# Editing a minibinder against a paraflagellar rod component

The binder covered a surface of its target, a eukaryotic paraflagellar rod component, where helices lay beside beta strands. That surface offered exposed strand backbone, a hydrophobic patch and several acidic side chains.

Target sequence: MSAMNLVVSITCNPPAISIFGPIKESTIDRLNETIPNSCSTTNTGNTPFALVRKEDPPRWFGELRTQFATEDIGTSTLFVAVLDVLEEEGAWKLRDSASMNHDNGKITYKFFFVRGAH

Starting binder, 81 residues: SVIEELEELISTLEEYQRTGKVTEEELREVVERVIKVMEKFRELKAVPEDLKGYSPKDLKRAVVFLLRLVKYMYRQAKAAQ

Backbone model:
Amino acid sequence: MSAMNLVVSITCNPPAISIFGPIKESTIDRLNETIPNSCSTTNTGNTPFALVRKEDPPRWFGELRTQFATEDIGTSTLFVAVLDVLEEEGAWKLRDSASMNHDNGKITYKFFFVRGAH
Amino acid sequence: SVIEELEELISTLEEYQRTGKVTEEELREVVERVIKVMEKFRELKAVPEDLKGYSPKDLKRAVVFLLRLVKYMYRQAKAAQ
Repeated sequence: MSAMNLVVSITCNPPAISIFGPIKESTIDRLNETIPNSCSTTNTGNTPFALVRKEDPPRWFGELRTQFATEDIGTSTLFVAVLDVLEEEGAWKLRDSASMNHDNGKITYKFFFVRGAH
Repeated sequence: SVIEELEELISTLEEYQRTGKVTEEELREVVERVIKVMEKFRELKAVPEDLKGYSPKDLKRAVVFLLRLVKYMYRQAKAAQ
């Protein structure tokens, strides 16, 4: 029951995504399909986008190897792609969001999800 | 009401998508309306920071993005009724 929370952390630029919590691999597969189709309009390099399992701490991690231009609203596009998949595939409902500016000029956005009541 | 504004935004964006005809100015006006509606959703207070001052280069992609965002907000507003 206490493991019904999910945190998605996005640090820009270049975008790096970390997903903490009990997300299903089927939902990860959907994200791997949706994110490059929704977010990438330019070079992501030769490496396809893929969330990979990491430890310390346990999480799914992925990077987009391009920078978002402000006029392309890349961070917002990435967020909406993630939001759509999590709601549709995993019944996760967004509860809160926050942003943090770092000394190095990067910004981290955190999105807090709970398992939807169905 | 928020629901009525969201329904109007969806209708407008669906028309742009259907016809393939939208100007940068028209889309900028939609973005401003979307930001105003987003202020009613506390869970979105940090998101999206780069939407402010948005000046789209790919108008068709921007319509698709905005429609997805507005439909999300509509579903949340309907579920809260």

All structures and outcomes here were computed, and no binding was measured.

At the start, binder residues 43 to 47, running from a loop into helix 3, lay against the target's strands, while binder helix 4 crossed the target's helices. Each trial was compared with the parent sequence, meaning the best design up to that point.

## Trial 1: V to E at position 64, F to V at position 65

Changing V to E at position 64 and F to V at position 65 was computed to be favorable. In helix 4, position 64 had no steady target contact before or after. The smaller V65 still touched target I73, S76 and T77 but lost V80, while binder A46 gained target S99. These contacts did not clearly explain the improvement, and neither edit was tested alone. Both were carried forward.

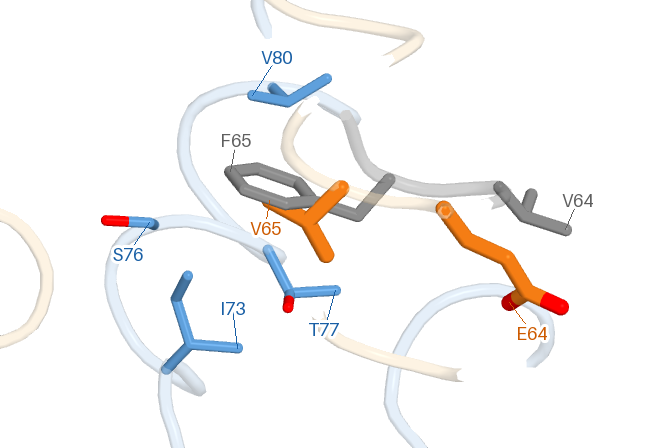
Edits V to E at position 64 and F to V at position 65, with old side chains gray, new ones orange, and target I73, S76, T77 and V80 blue. Throughout, dashed lines are the polar contacts of just the one model drawn; the text goes by what most predictions agree on, which may be fewer bonds.

## Trial 2: Y to A at position 72

With Y to A at position 72, the binder was predicted to bind much more weakly. The helix 4 tyrosine had rested against target L83 and E87, and the variant could not be placed reliably. A methyl group was probably too small to cover that surface, and Y72 stayed.

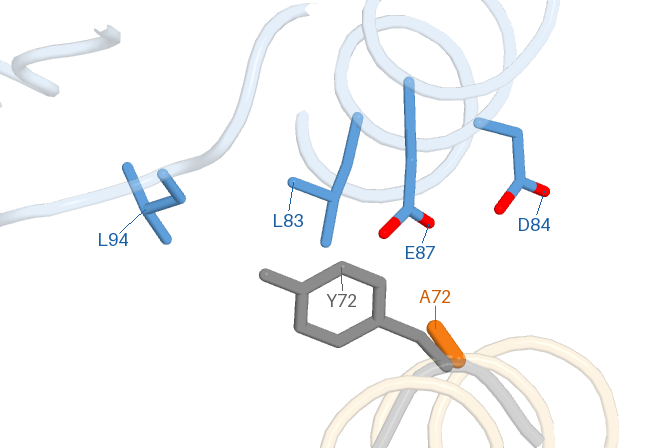
Y to A at position 72, overlaid on the parent's pose, with target L83, D84, E87 and L94.

## Trial 3: D to N at position 50

The edit D to N at position 50 was computed to be unfavorable and was dropped. From helix 3, aspartate had hydrogen-bonded to the backbone of target G74, T75 and S76. Asparagine kept the bonds to S76 and touched target F79 but lost the other backbone bonds, perhaps because a neutral amide suited those groups less than a carboxylate did.

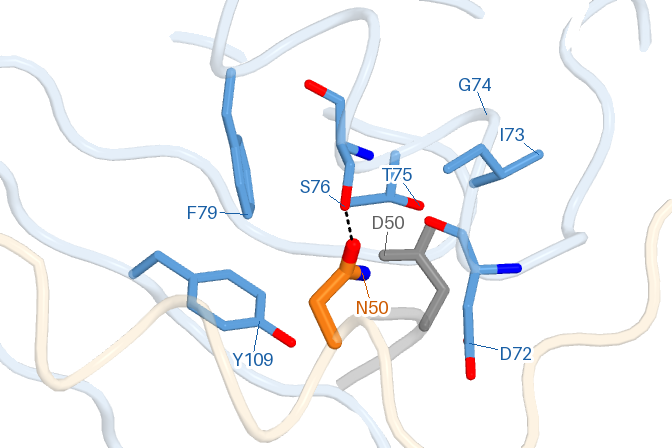
D to N at position 50, near target G74, T75, S76 and F79.

## Trial 4: K to L at position 45

Predicted binding became much weaker after K to L at position 45. This helix 3 lysine had formed a salt bridge with target D96 and hydrogen bonds with S97. Leucine could supply neither charge nor side-chain hydrogen bonds, which may explain why no dependable complex emerged. Lysine was retained.

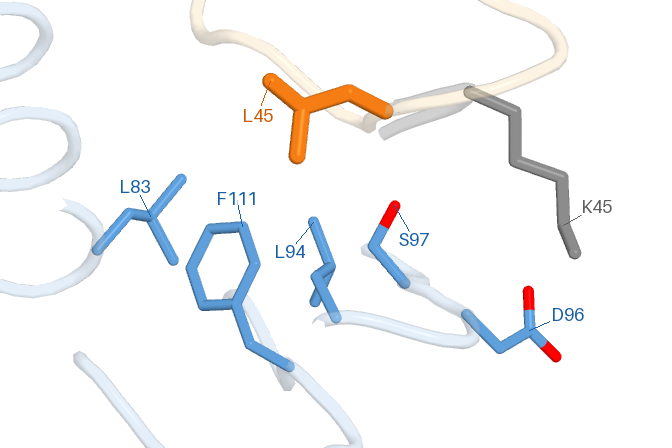
K to L at position 45, beside target L94, D96 and S97.

## Trial 5: E to D at position 43, L to V at position 69

Together, E to D at position 43 and L to V at position 69 were computed to be strongly unfavorable. Binder loop residue E43 had touched target L94 and R95, and L69 in helix 4 had met target V80. Both edits shortened a side chain while preserving its chemistry, so lost reach at either site could have left the binder's placement uncertain. Neither was kept.

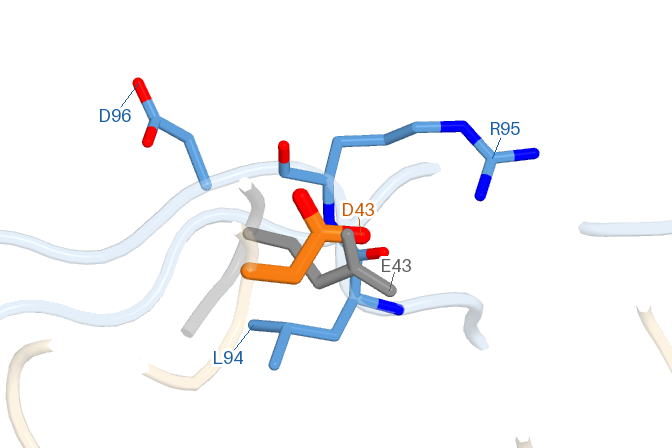
E to D at position 43, with target L94, R95 and D96.

## Trial 6: E to Y at position 49

The variant with E to Y at position 49 was predicted to bind more weakly and was set aside. This helix 3 position exchanged a backbone hydrogen bond to target Y109 for contact with target S76. Binder residues 44 to 46 each lost a packing contact, suggesting that accommodating the ring disturbed the neighboring segment.

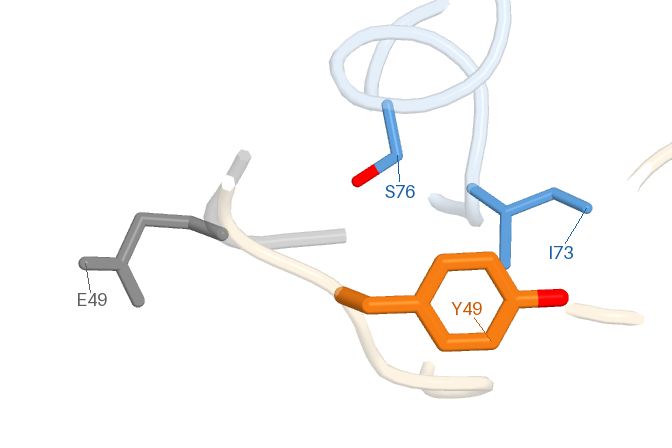
E to Y at position 49, with the parent overlaid on the new pose beside target I73 and S76.

## Trial 7: L to S at position 44, R to G at position 75

Combining L to S at position 44 with R to G at position 75 was computed to be highly unfavorable. The loop leucine had contacted target F79 and L94, and the helix 4 arginine had paired with target E87. No reliable binding arrangement remained. Lost hydrophobic contact, lost charge or glycine's flexibility could each have contributed, and both edits were discarded.

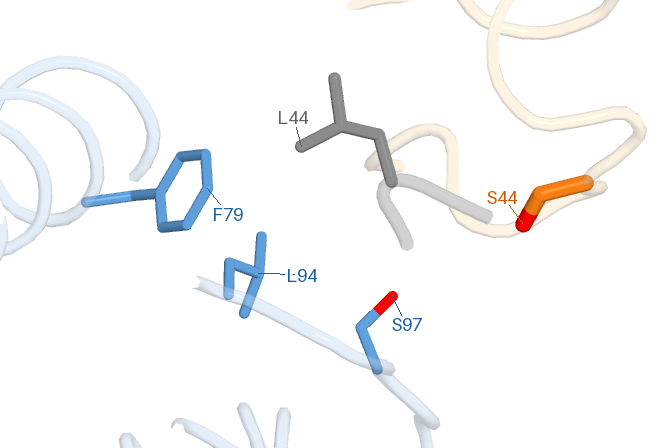
L to S at position 44, superimposed on the parent's pose, with target F79, L94 and S97.

## Trial 8: A to G at position 46

After A to G at position 46, the binder was predicted to bind far more weakly. In helix 3, alanine had nestled against target S97, A98 and S99, with its backbone bonded to S97. Glycine left the docking unresolved, plausibly because it removed the methyl group and loosened that backbone. Alanine stayed.

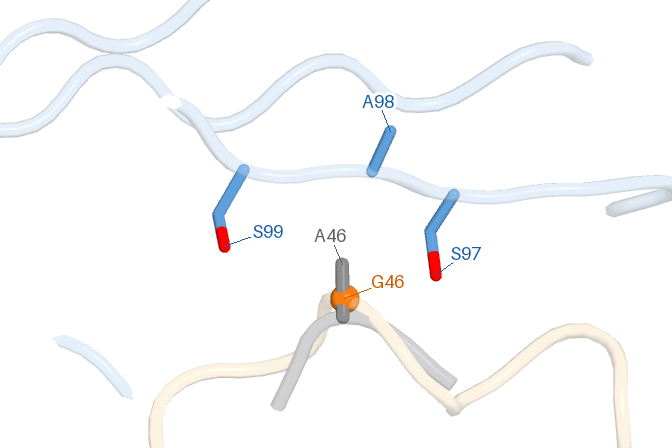
A to G at position 46, against target S97, A98 and S99.

## Trial 9: V to I at position 47

Changing V to I at position 47 was computed to be unfavorable. In the parent sequence, this helix 3 valine only grazed target Y109, whereas isoleucine lay against target F79 and F111. The added contacts did not explain the decline, and the edit was dropped.

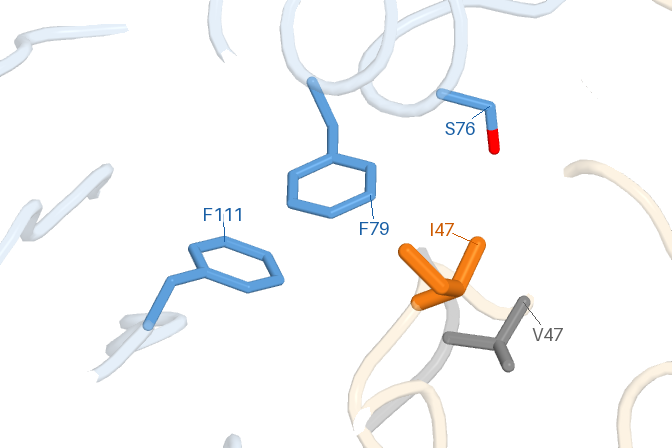
V to I at position 47, near target S76, F79 and F111.

## Trial 10: P to T at position 48, R to H at position 68

Predicted binding was about the same with P to T at position 48 and R to H at position 68. Threonine gave up the helix 3 proline's contacts with target T75, S76 and Y109. In helix 4, histidine still touched target V80 and replaced a salt bridge to D84 with a hydrogen bond. The edits may have been individually neutral or offset each other, and neither was adopted.

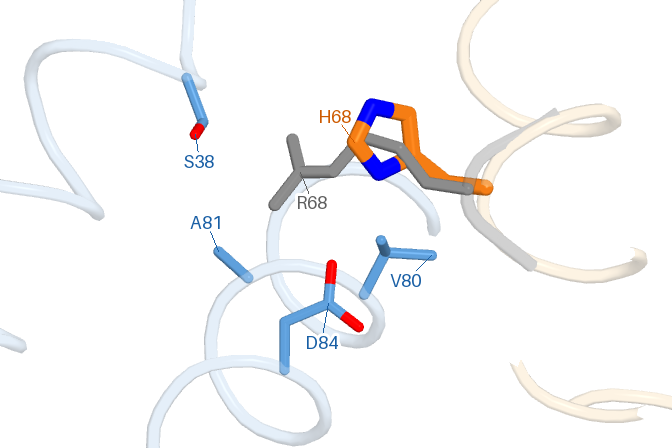
R to H at position 68, with target S38, V80, A81 and D84.

## Trial 11: L to F at position 44, R to Y at position 75

A binder carrying L to F at position 44 and R to Y at position 75 was predicted to bind much more weakly. Position 44 lost target F79 and L94. Position 75 traded its salt bridge for contact with target L83 and E87 and a hydrogen bond to D84. The binder shifted, and its E43 lost hold of the target strand. Either ring might have forced the move, and both were rejected.

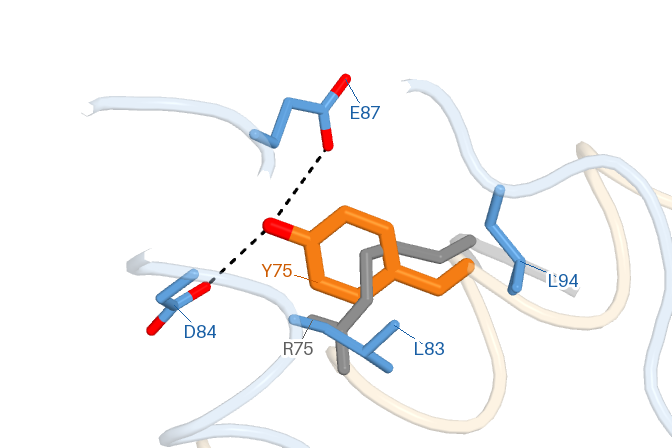
R to Y at position 75, with the parent overlaid on the new pose near target L83, D84 and E87.

## Trial 12: P to V at position 48

With P to V at position 48, the binder was predicted to bind more tightly. Unlike proline, valine made no steady target contact. Binder A46 gained target Y109 and F111, and binder K57 reached target D72, although some contacts with target S97 and S99 disappeared. The benefit was probably indirect, through a resettling of helix 3. Removing proline might not suffice, since threonine had brought no gain in its paired trial. V48 was carried forward.

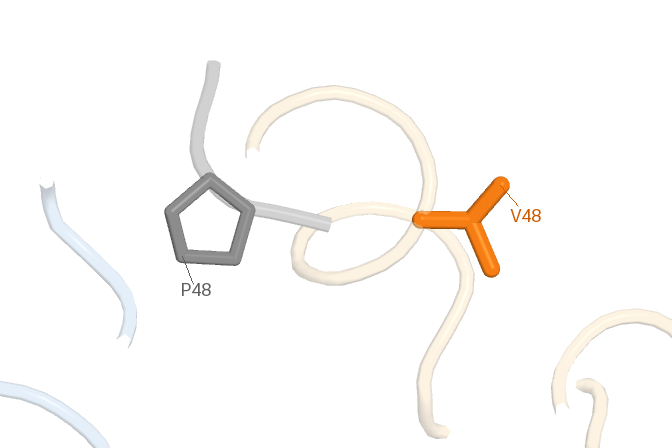
P to V at position 48, with the parent overlaid on the new pose and no target residue near enough to draw.

## Trial 13: R to K at position 61

The edit R to K at position 61 was computed to be roughly neutral and was not kept. The helix 4 arginine had touched target I73 and hydrogen-bonded to the backbone of S40. Lysine bonded to the backbone of target S38 instead, apparently a comparable arrangement.

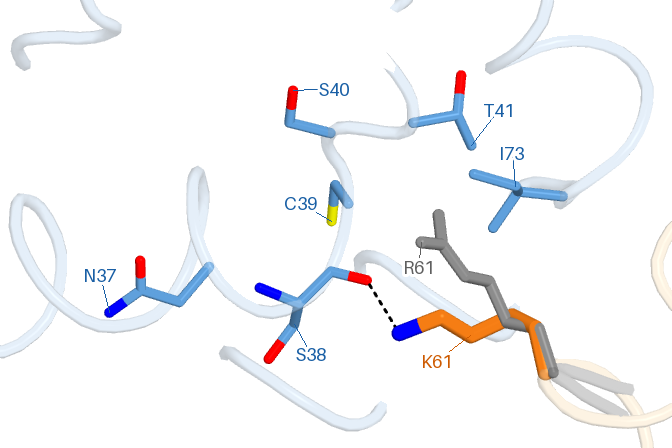
R to K at position 61, near target S38, S40, T41 and I73.

## Trial 14: D to F at position 50

Predicted binding became tighter after D to F at position 50. Aspartate's hydrogen bonds to target T75 and S76 gave way to a ring lying against target D72, T75, S76, F79 and Y109. Binder K45 also regained contacts with target S97. Broad packing apparently repaid the lost polar bonds, as the smaller asparagine had not. F50 joined the parent sequence.

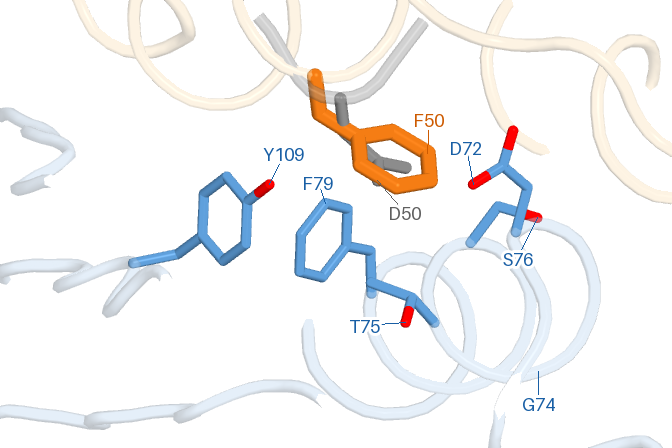
D to F at position 50, among target D72, T75, S76, F79 and Y109.

## Trial 15: R to A at position 61, Q to R at position 76

Pairing R to A at position 61 with Q to R at position 76 left predicted binding essentially unchanged. Alanine kept contact with target I73 but lost hydrogen bonds to S38 and T41. Further along helix 4, R76 bonded to target L94's backbone and turned a hydrogen bond with target E87 into a salt bridge, while binder R75 lost its own bridge to E87. Gains may have balanced losses, and the parent sequence stood.

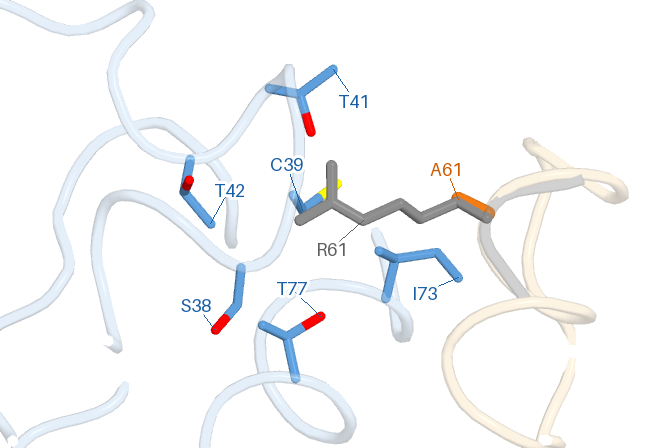
R to A at position 61, with target S38, T41 and I73.

## Trial 16: Y to F at position 72

Changing Y to F at position 72 was computed to be strongly unfavorable. The ring still met target L83 and E87 and added L94, but binder Q76 lost its hydrogen bond to target E87, and binder K45 lost contacts with target S97. The hydroxyl may have helped position the binder, though no bond of its own accounted for so large an effect. Tyrosine was retained.

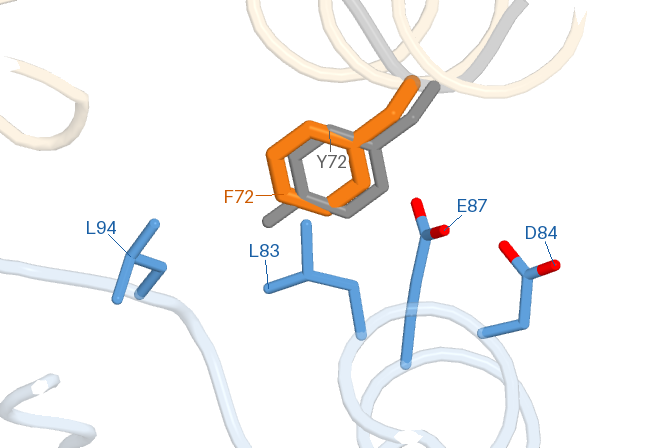
Y to F at position 72, beside target L83, D84, E87 and L94.

## Trial 17: G to K at position 53

The variant with G to K at position 53 was predicted to bind about as tightly as the parent sequence. This helix 3 position brushed target D72 either way, and lysine also skimmed target I107. It seemed too peripheral to matter much, and glycine stayed.

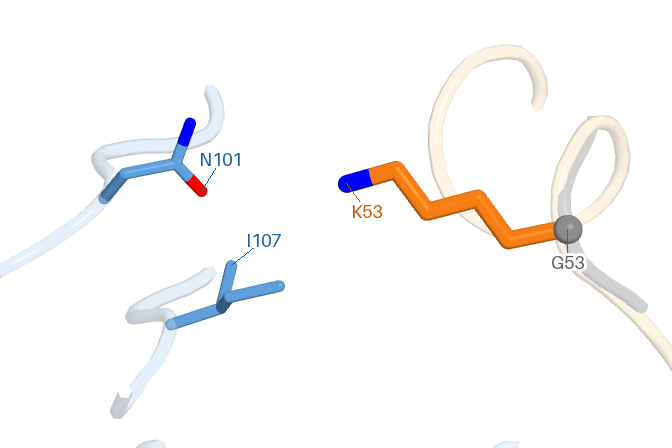
G to K at position 53, near target N101 and I107.

## Trial 18: R to M at position 61, A to T at position 62

Together, R to M at position 61 and A to T at position 62 were computed to be highly unfavorable. Methionine retained target I73 but lost the hydrogen bonds to S38 and T41, while position 62 remained in marginal contact with target I73. Binder E43 and K45 also lost bonds to target S97. The earlier tolerance of lysine and alanine at position 61 cast suspicion on the branched threonine in helix 4, but neither edit was isolated. Both were dropped.

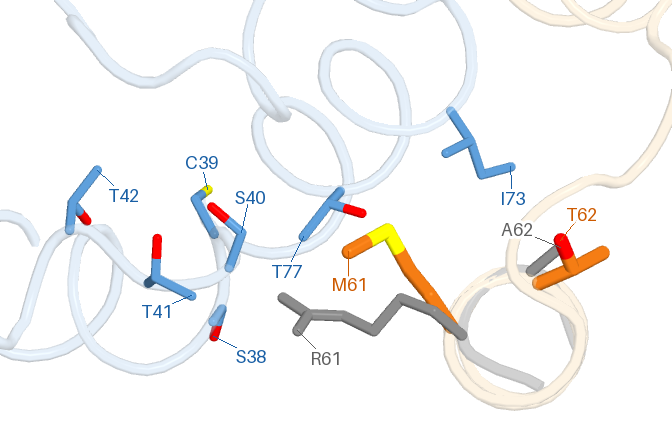
R to M at position 61 and A to T at position 62, with target S38, T41 and I73.

## The resulting design

The best design came from trial 14 and was predicted to bind far more tightly than the start. It carried P to V at position 48, D to F at position 50, V to E at position 64 and F to V at position 65.

Final sequence: SVIEELEELISTLEEYQRTGKVTEEELREVVERVIKVMEKFRELKAVVEFLKGYSPKDLKRAVEVLLRLVKYMYRQAKAAQ

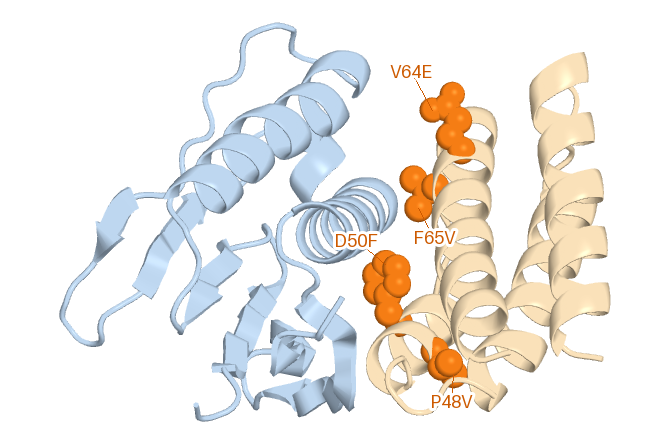
The final complex, with the target pale blue, the binder pale orange and side chains that differ from the start as orange spheres.

## What the target wanted from a binder

Along the target strand from L94 to A98, the predictions favored preserving binder residues 43 to 46 and their backbone hydrogen bonds to target S97. The clearest preferences were lysine at 45, opposite target D96, and alanine at 46. Further into helix 3, they favored valines at 47 and 48 and phenylalanine at 50, spread across target T75, S76, F79 and Y109.

In helix 4, they favored tyrosine at 72, hydroxyl included, against target L83 and E87. Binder E64 and V65 were supported only as a pair. Evidence for keeping binder E43, the hydrophobic L44 and L69, and the positive R75 facing target D84 and E87 also came only from paired edits. Binder positions 53 and 61 each tolerated lysine.

The single edits to avoid, by these predictions, were leucine at 45, glycine at 46, isoleucine at 47, tyrosine at 49, asparagine at 50, and alanine or phenylalanine at 72. Neither chemical similarity nor extra contacts reliably signaled tighter predicted binding.